Antibody Fv substitutions against nitrogen regulatory protein P-II

The chemical problem at this site on nitrogen regulatory protein P-II, from Bacillota, was how to cover a mixed surface. Its helices and neighbouring loops placed small hydrophobic side chains among amides, acids and lysines. A binder had to bury the greasy parts while supplying partners for any polar groups that it cut off from water.

Target sequence: MQVLFLVLHKVEKLDDLLVVLQNNGITGGTIIESKGMINTLKSNNNFIIESLKIFLEDPREASKTLFFILEKEKVEIARKVIDEALGGINNPNTGIMFGFDLAFVDGLNN

Starting antibody Fv: VH: QVQLVQSGAEVKKPGASVKVSCKASGYTFTSHLIHWVRQAPGQGLEWMGWIDPYNGNTNYAQKVQGRVTMTADTSTSTAYMDLRSLRSDDTAVYYCARNHPLVGIAVWGQGTTVTVSS VL: DIVMTQTPLSLSVTPGQPASISCKSSQSLQVSETFNALYWYLQKPGQPPQLLIYEASKRASGVPDRFSGSGSGTDFTLKISRVEAEDVGIYYCMQQRQSPSTFGQGTKVEIK

Predicted complex (target, then binder):
Amino acid sequence: MQVLFLVLHKVEKLDDLLVVLQNNGITGGTIIESKGMINTLKSNNNFIIESLKIFLEDPREASKTLFFILEKEKVEIARKVIDEALGGINNPNTGIMFGFDLAFVDGLNN
Amino acid sequence: QVQLVQSGAEVKKPGASVKVSCKASGYTFTSHLIHWVRQAPGQGLEWMGWIDPYNGNTNYAQKVQGRVTMTADTSTSTAYMDLRSLRSDDTAVYYCARNHPLVGIAVWGQGTTVTVSS
Amino acid sequence: DIVMTQTPLSLSVTPGQPASISCKSSQSLQVSETFNALYWYLQKPGQPPQLLIYEASKRASGVPDRFSGSGSGTDFTLKISRVEAEDVGIYYCMQQRQSPSTFGQGTKVEIK
Repeated sequence: MQVLFLVLHKVEKLDDLLVVLQNNGITGGTIIESKGMINTLKSNNNFIIESLKIFLEDPREASKTLFFILEKEKVEIARKVIDEALGGINNPNTGIMFGFDLAFVDGLNN
Repeated sequence: QVQLVQSGAEVKKPGASVKVSCKASGYTFTSHLIHWVRQAPGQGLEWMGWIDPYNGNTNYAQKVQGRVTMTADTSTSTAYMDLRSLRSDDTAVYYCARNHPLVGIAVWGQGTTVTVSS
Repeated sequence: DIVMTQTPLSLSVTPGQPASISCKSSQSLQVSETFNALYWYLQKPGQPPQLLIYEASKRASGVPDRFSGSGSGTDFTLKISRVEAEDVGIYYCMQQRQSPSTFGQGTKVEIK
């Protein structure tokens, strides 16, 4: 069992991504609201942020973090589907995707 | 070779139920969705839903929601579609088909004719 | 539900001549710049459907290169560069952009 995380910056793609994932056999997952540290700094401290803006792009958009608890074969499918549905995960302002093995999982039948 | 072999033709009366089977071979049964699609006589194709044999998750078309149950038996590599409270407009050929990730619905069973007549 | 509209509904073609089938969706099927959730199927007489084209433009394995798909968004086209006798049947477009998956009403292709 692995967990796959997607930090989605293109939040307008969320509903479309969920449908494409489901159509490709990824039928579960959890969505949480998230915010990048730079965006939090920009929101809460304009003085510091004004000093940093010269060097940084400042997307003031909410992010969504999705995670999926899946078998390895399903994780490989999900990674390909997410990459294709988003037009390439490595494109600017798209998102970050990563995963790791789970030491244990309880409550999957709930 | 990847194959989906369906159960034989059924004749039912209105109000009865039908359970169509779809036996899969030539691939890892739990790695692909199974879709159910029907075709009324002389008409086009109508998607009914899918089941994920890995975890039992399903997605049903709203038109058949509440009357359909899709199941999978991993020990026999067989998917089932159970349609209840049959009506005359449920008369159709019922297909199972295998989803393939990124390619969509790619491999089809031979079809099962279900006739609902009073 | 996304409505899929095919034109024409029937097409008679002289062998060796091209054929073209249009499919229009009531909503965009575009998922990304390179991915449209649009599929083409051929149902030969007495057979289940077979996949021809996936993602609007990609040929399925074993499909001859005389079949090509194009289009994006809401407007899609299937072309057969040289129609052969074995191409007779009903052609369907289908979308998997949204649940439920929906099919066009079909285009019957005949040899005259």

Every binding effect described here, like every structure, was a computational prediction and not a measurement. Numbering runs sequentially along each chain and follows no antibody scheme. Antibody residues are labelled heavy-chain or light-chain, and residues without a chain label belong to the target.

1. For light-chain Ala37→Leu, the predicted change in binding was a large increase over the starting design. The alanine, in CDR-L1, had made no stable contact with the target, whereas the leucine reached just far enough to graze Val19, Val20 and Asn23. Elsewhere, light-chain Ser32 lost its hydrogen bond to the Glu84 backbone. The larger aliphatic side chain may have filled space beside the two valines, although such light contacts did not fully explain an effect of this size. This mutant became the current lead.

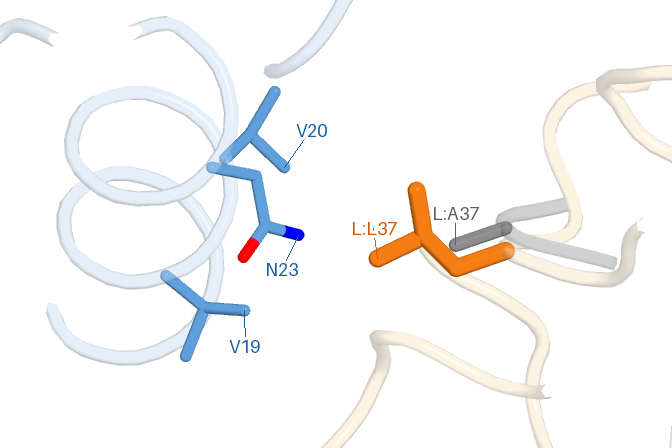
Light-chain Ala37→Leu, with the old side chain in gray, the new one in orange, and target Val19, Val20 and Asn23 in blue. Throughout, dashed lines are the polar contacts of just the one model drawn; a bond that most other predictions lack is treated as absent in the text.

2. The mutant combining heavy-chain Ser31→Asp, Pro101→Tyr and Leu102→Tyr was predicted to bind less avidly than the current lead. In CDR-H3, the proline had rested against Ile77, while the leucine had covered Lys80 and Val81 and hydrogen-bonded through its backbone to Asn24. Heavy-chain Tyr101 took over all of those contacts, and heavy-chain Tyr102 lay against Glu84 instead. The CDR-H1 aspartate, like the serine, only skimmed the target. The binding orientation shifted: despite some new packing elsewhere, heavy-chain Trp50 left Gln22 and Thr27, and heavy-chain Asp52 lost its hydrogen bond to Thr27. That disturbance plausibly outweighed the gains, but no single substitution could be blamed. None was kept.

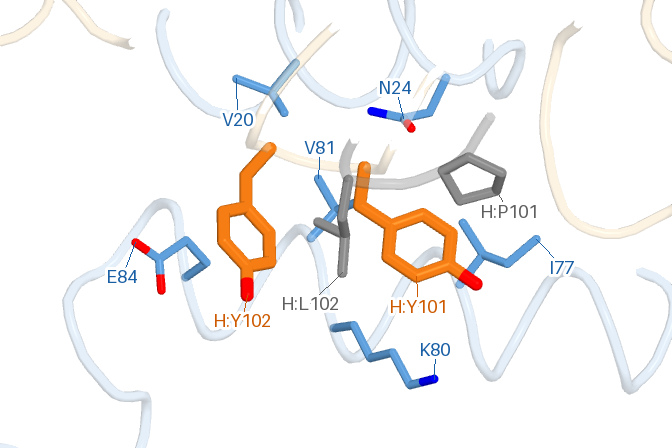
Heavy-chain Pro101→Tyr and Leu102→Tyr, with target Asn24, Ile77, Lys80, Val81 and Glu84.

3. With heavy-chain Leu102→Tyr alone, the modelled interaction with the target was essentially unaffected. The tyrosine preserved the backbone hydrogen bond to Asn24 and the packing against Lys80 and Val81, and it also reached Ile77. Heavy-chain Leu33 gained contact with Thr27, while light-chain Lys58 lost its salt bridge to Glu84. This patch appeared to accept either an aliphatic or an aromatic side chain, and the current lead kept its leucine.

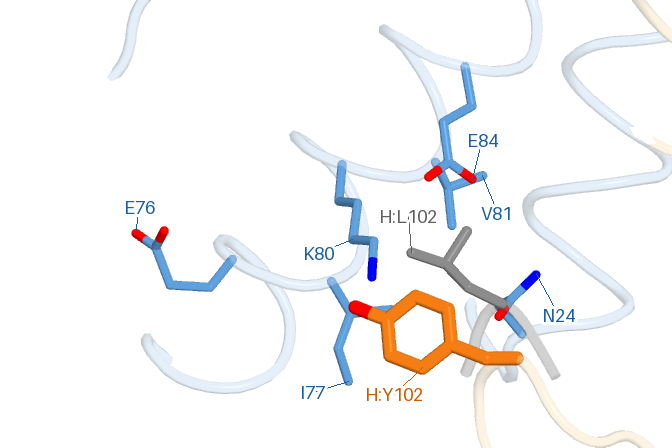
Heavy-chain Leu102→Tyr, with target Asn24, Ile77, Lys80 and Val81.

4. Light-chain Arg97→Phe came next, and it gave a looser predicted binder than the current lead. The arginine, in CDR-L3, had formed a salt bridge with Asp16. The phenyl ring still lay against that aspartate but offered neither a positive charge nor a hydrogen-bond donor, which probably made it a poor partner for a carboxylate. The arginine stayed.

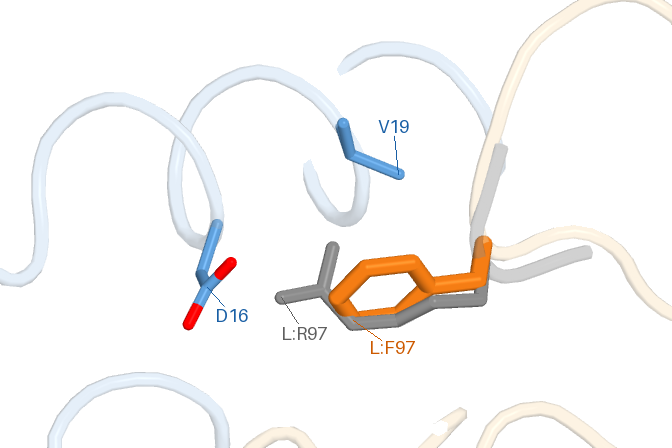
Light-chain Arg97→Phe, with target Asp16 and Val19.

5. For light-chain Arg97→Ser, computed affinity fell relative to the current lead. The salt bridge to Asp16 disappeared, leaving only a glancing contact with Val19. Since a small polar residue had also failed to replace arginine, the missing interaction seemed a better explanation than anything peculiar to the phenyl ring. The mutant was set aside.

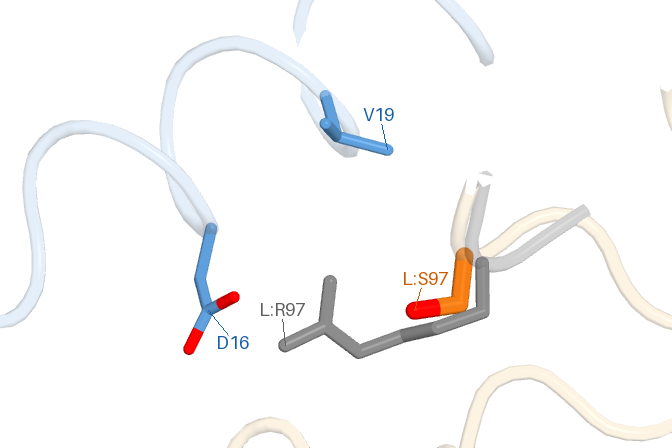
Light-chain Arg97→Ser, with target Asp16 and Val19.

6. For heavy-chain Tyr54→Asn and Asn59→Tyr together with light-chain Arg97→Thr, the predicted outcome was a large loss of affinity. In the current lead, the CDR-H2 tyrosine had packed against Glu71, the nearby asparagine had brushed Gln22, and the arginine had paired with Asp16. The mutant could not be placed reliably on the target, so its contacts were unknown. Removing the salt bridge probably contributed, but the effects could not be separated, and all three substitutions were dropped.

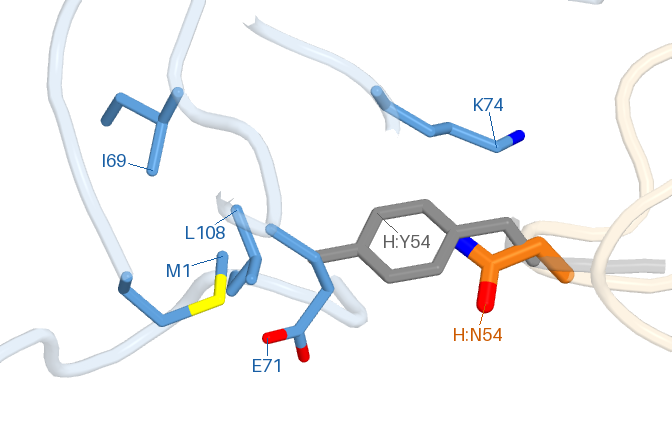
Heavy-chain Tyr54→Asn, with target Met1, Ile69, Glu71, Lys74 and Leu108.

7. For light-chain Phe35→Leu, the predicted change in binding was negligible. The CDR-L1 phenylalanine had covered Val20, Glu84 and Ala85, and the leucine retained the first two. A smaller hydrophobic side chain therefore seemed sufficient, with little depending on the ring or its reach to Ala85. The current lead was unchanged.

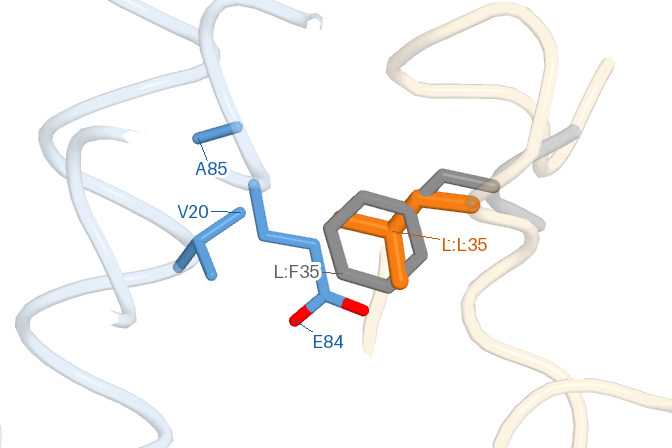
Light-chain Phe35→Leu, with target Val20, Glu84 and Ala85.

8. The single mutant heavy-chain Tyr54→Asn was expected to bind about as well as the current lead. It traded the ring's packing against Glu71 for a faint contact with Lys74. That packing thus looked dispensable, which suggested that the loss in mutant 6 came from the other substitutions or from the combination. The tyrosine was retained.

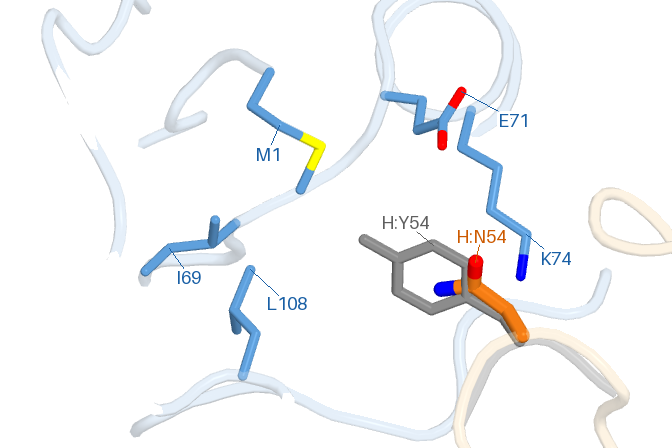
Heavy-chain Tyr54→Asn, with target residues including Glu71 and Lys74.

9. With heavy-chain Asp52→Asn, the modelled interaction was strongly disfavoured. This CDR-H2 aspartate had both packed against and hydrogen-bonded to Thr27 while forming a salt bridge with Lys74. No dependable bound structure emerged for the mutant. Asparagine is almost the same size, but it removes the charge and replaces an acceptor oxygen with a donor group, so the carboxylate's chemistry was probably what mattered. The aspartate stayed.

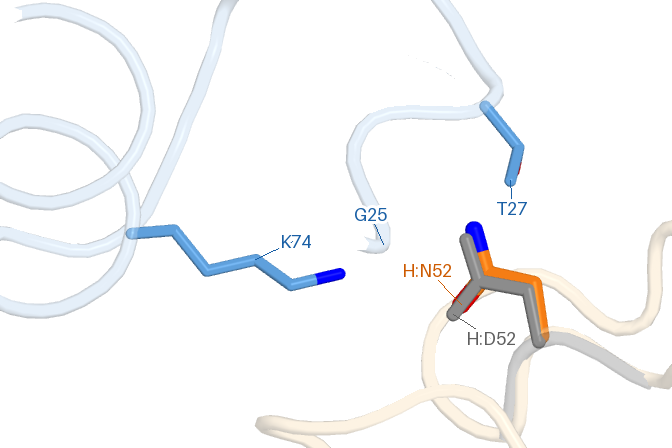
Heavy-chain Asp52→Asn overlaid on the current lead's pose, with target Gly25, Thr27 and Lys74.

10. Heavy-chain Leu102→Asn was evaluated with light-chain Lys58→Arg and Gln96→Ser, and the result was a looser predicted binder than the current lead. The asparagine kept the backbone hydrogen bond to Asn24 but gave up the leucine's packing against Lys80 and Val81. In CDR-L2, the arginine made no lasting contact where the lysine had paired with Glu84. In CDR-L3, the serine kept the backbone hydrogen bond to Asn23 and replaced the glutamine's packing there with a further hydrogen bond. Light-chain Ser32 also regained its bond to the Glu84 backbone. Uncovering the nonpolar patch was a plausible cost, though it was not tested alone. Nothing was carried forward.

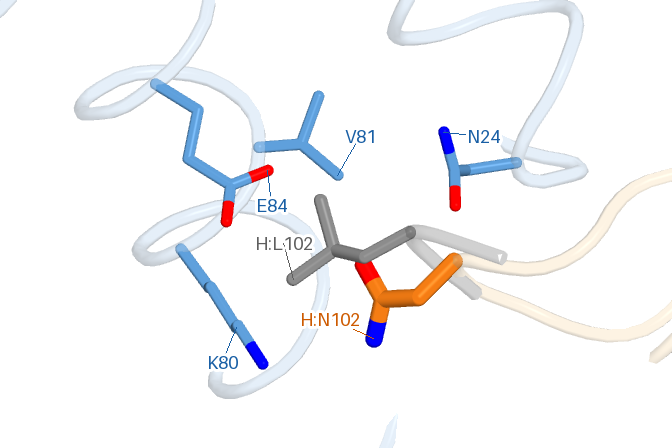
Heavy-chain Leu102→Asn, with target Asn24, Lys80, Val81 and Glu84.

11. For light-chain Arg97→Val, predicted affinity dropped below that of the current lead. The valine only grazed Val19 and Asn23, and the Asp16 salt bridge was gone. Heavy-chain Asn57 also lost a hydrogen bond to Thr27, while heavy-chain Tyr54 gained packing against Lys74. A short hydrophobic side chain apparently could not make up for the ion pair, and it was not adopted.

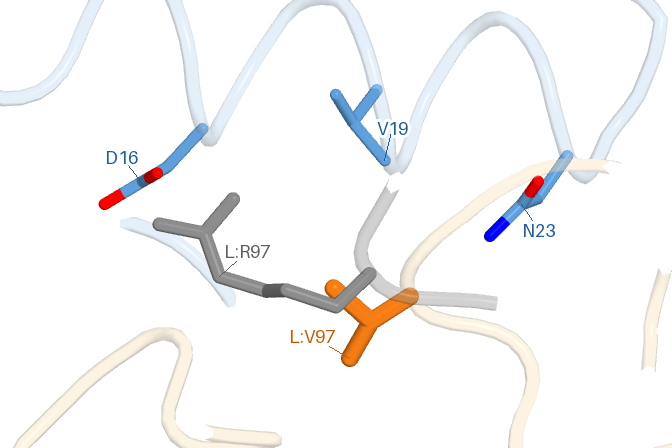
Light-chain Arg97→Val, with target Asp16, Val19 and Asn23.

12. For heavy-chain Leu102→Tyr with light-chain Gln96→Thr and Ser101→Gln, the predicted outcome was a gain of affinity. The tyrosine again added Ile77 to the leucine's contacts. The threonine kept the backbone hydrogen bond to Asn23 and exchanged packing for another hydrogen bond to it. The new CDR-L3 glutamine lightly touched Asn23, where the serine had made no stable contact. At Glu84, light-chain Ser32 regained its hydrogen bond to the backbone and light-chain Lys58 lost its salt bridge. Because the tyrosine alone had been neutral, the gain probably involved the changes around Asn23, separately or in concert with it. All three substitutions entered the current lead.

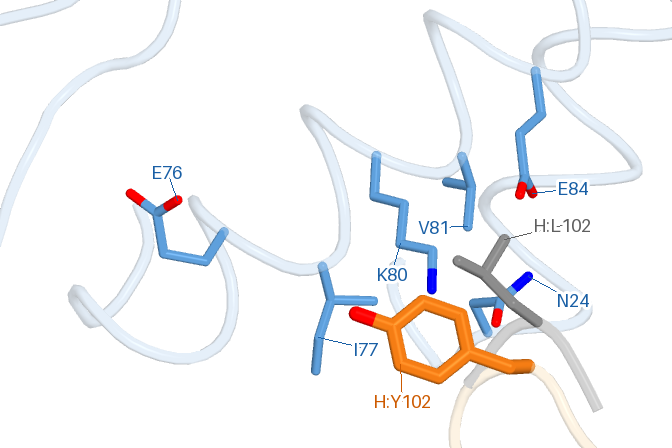
Heavy-chain Leu102→Tyr, with target Asn24, Ile77, Lys80, Val81 and Glu84.

13. For heavy-chain Tyr54→Gln and Asn57→His plus light-chain Arg97→Tyr, the computed change in binding was a large decrease. Heavy-chain Tyr54 had by then only skimmed Met1, Leu108 and Asn109, whereas the glutamine packed against and hydrogen-bonded to Lys74. The CDR-H2 asparagine had hydrogen-bonded to the backbone and side chain of Thr27, but the histidine merely brushed Thr27 and Gly28. The light-chain tyrosine replaced the Asp16 salt bridge with packing and a hydrogen bond, and light-chain Val31 lost its packing there. Heavy-chain Ser31 gained a hydrogen bond to Glu73. The new contacts seemingly could not repay the losses at Thr27 and Asp16, and the current lead stood.

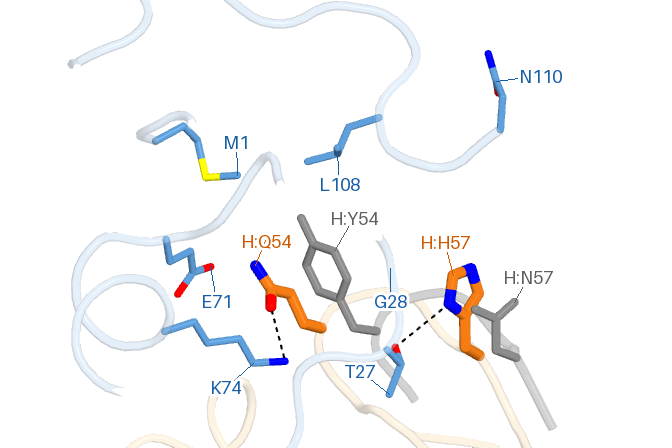
Heavy-chain Tyr54→Gln and Asn57→His, with target Thr27, Gly28, Glu71 and Lys74.

14. The mutant carrying heavy-chain Asp52→Lys and Tyr54→Arg with light-chain Ser32→Thr was expected to bind far less avidly than the current lead. The aspartate had hydrogen-bonded to Thr27, the tyrosine had been peripheral, and the CDR-L1 serine had bonded to the Glu84 backbone. The mutant's placement was too uncertain to read contacts from. Losing the carboxylate fitted the result for mutant 9, and the added positive charges may also have repelled Lys74. The set was discarded.

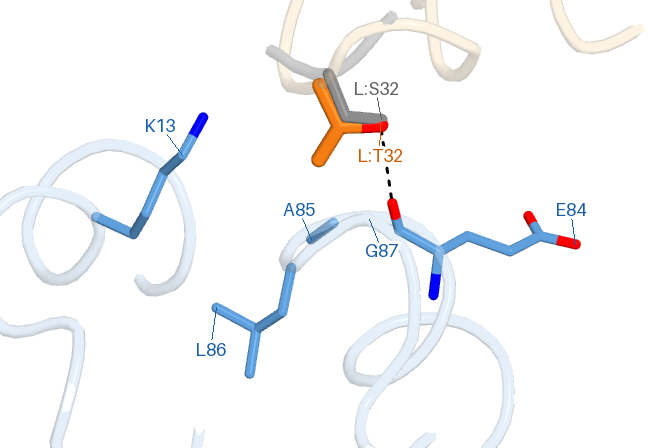
Light-chain Ser32→Thr, with target Lys13, Glu84, Ala85 and Gly87.

15. With heavy-chain Ser31→Lys and light-chain Arg97→Tyr and Gln101→His, the modelled interaction was disfavoured relative to the current lead. The serine's backbone had hydrogen-bonded to Lys74, and the lysine instead formed salt bridges with Glu71 and Glu73. The histidine, like the glutamine, scarcely reached Asn23. The tyrosine again packed against and hydrogen-bonded to Asp16 in place of the ion pair, and light-chain Val31 again lost its packing there. Salt bridges elsewhere apparently did not compensate, and none of the substitutions was kept.

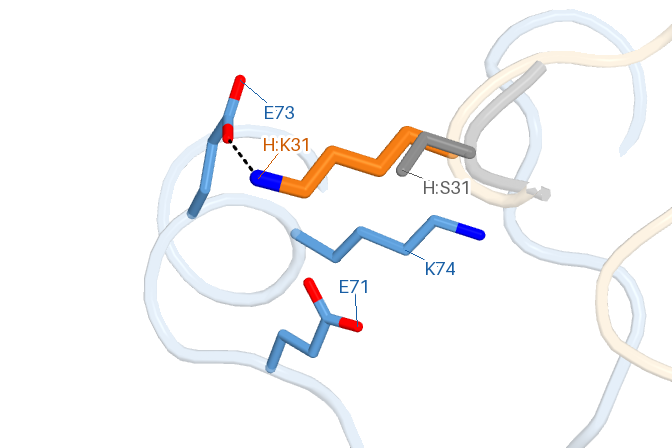
Heavy-chain Ser31→Lys, with target Glu71, Glu73 and Lys74.

16. For light-chain Arg97→Asn, the predicted outcome was a large loss of affinity. The substitution removed the charged partner of Asp16, and no trustworthy complex was obtained. The direction matched every other replacement of this arginine, but the contacts did not explain why asparagine fared worse than serine, valine or phenylalanine. The arginine was retained.

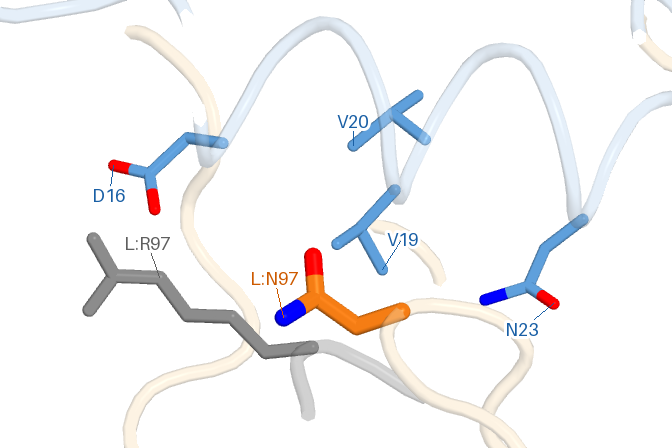
Light-chain Arg97→Asn, with target Asp16, Val19, Val20 and Asn23.

The best design overall was mutant 12, which carried heavy-chain Leu102→Tyr and light-chain Ala37→Leu, Gln96→Thr and Ser101→Gln. Its predicted binding was far better than that of the starting design, and its interface was modelled with moderate confidence.

Final sequence: VH: QVQLVQSGAEVKKPGASVKVSCKASGYTFTSHLIHWVRQAPGQGLEWMGWIDPYNGNTNYAQKVQGRVTMTADTSTSTAYMDLRSLRSDDTAVYYCARNHPYVGIAVWGQGTTVTVSS VL: DIVMTQTPLSLSVTPGQPASISCKSSQSLQVSETFNLLYWYLQKPGQPPQLLIYEASKRASGVPDRFSGSGSGTDFTLKISRVEAEDVGIYYCMQTRQSPQTFGQGTKVEIK

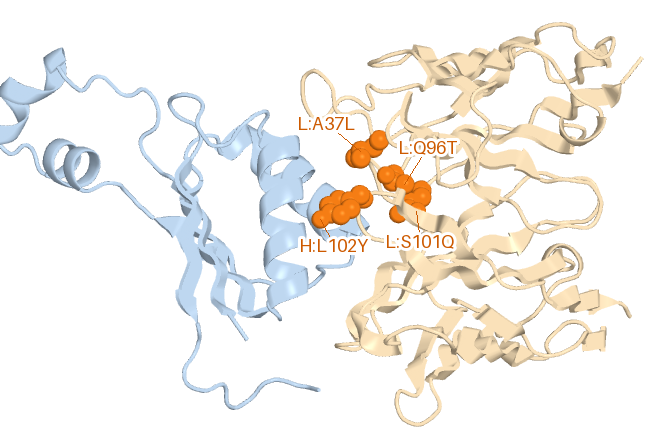
The whole final complex, with the target in pale blue, the antibody in pale orange, and the side chains that differ from the start as orange spheres.

The predictions favoured a binder with two charged anchors: light-chain Arg97 against Asp16, and heavy-chain Asp52 against Thr27 near Lys74. Around Thr27, the best design also kept packing from heavy-chain Trp50 and hydrogen bonds from heavy-chain Asn55 and Asn57, although none of these was tested alone. For the nonpolar patches, the predictions strongly preferred leucine to alanine at light-chain 37, beside Val19 and Val20. They accepted phenylalanine or leucine at light-chain 35, and leucine or tyrosine at heavy-chain 102, over Lys80 and Val81. Near Asn23, they favoured light-chain Thr96 and Gln101 as a set with heavy-chain Tyr102.

The clearest things to avoid were neutral replacements for either anchor. Combined mutants also argued, less directly, against histidine at heavy-chain 57, positive charges at heavy-chain 52 and 54, adjacent tyrosines at heavy-chain 101 and 102, and a small polar residue at heavy-chain 102. Contacts gained elsewhere never rescued predicted binding once the pairing with Asp16 or the hydrogen bonding to Thr27 had been given up.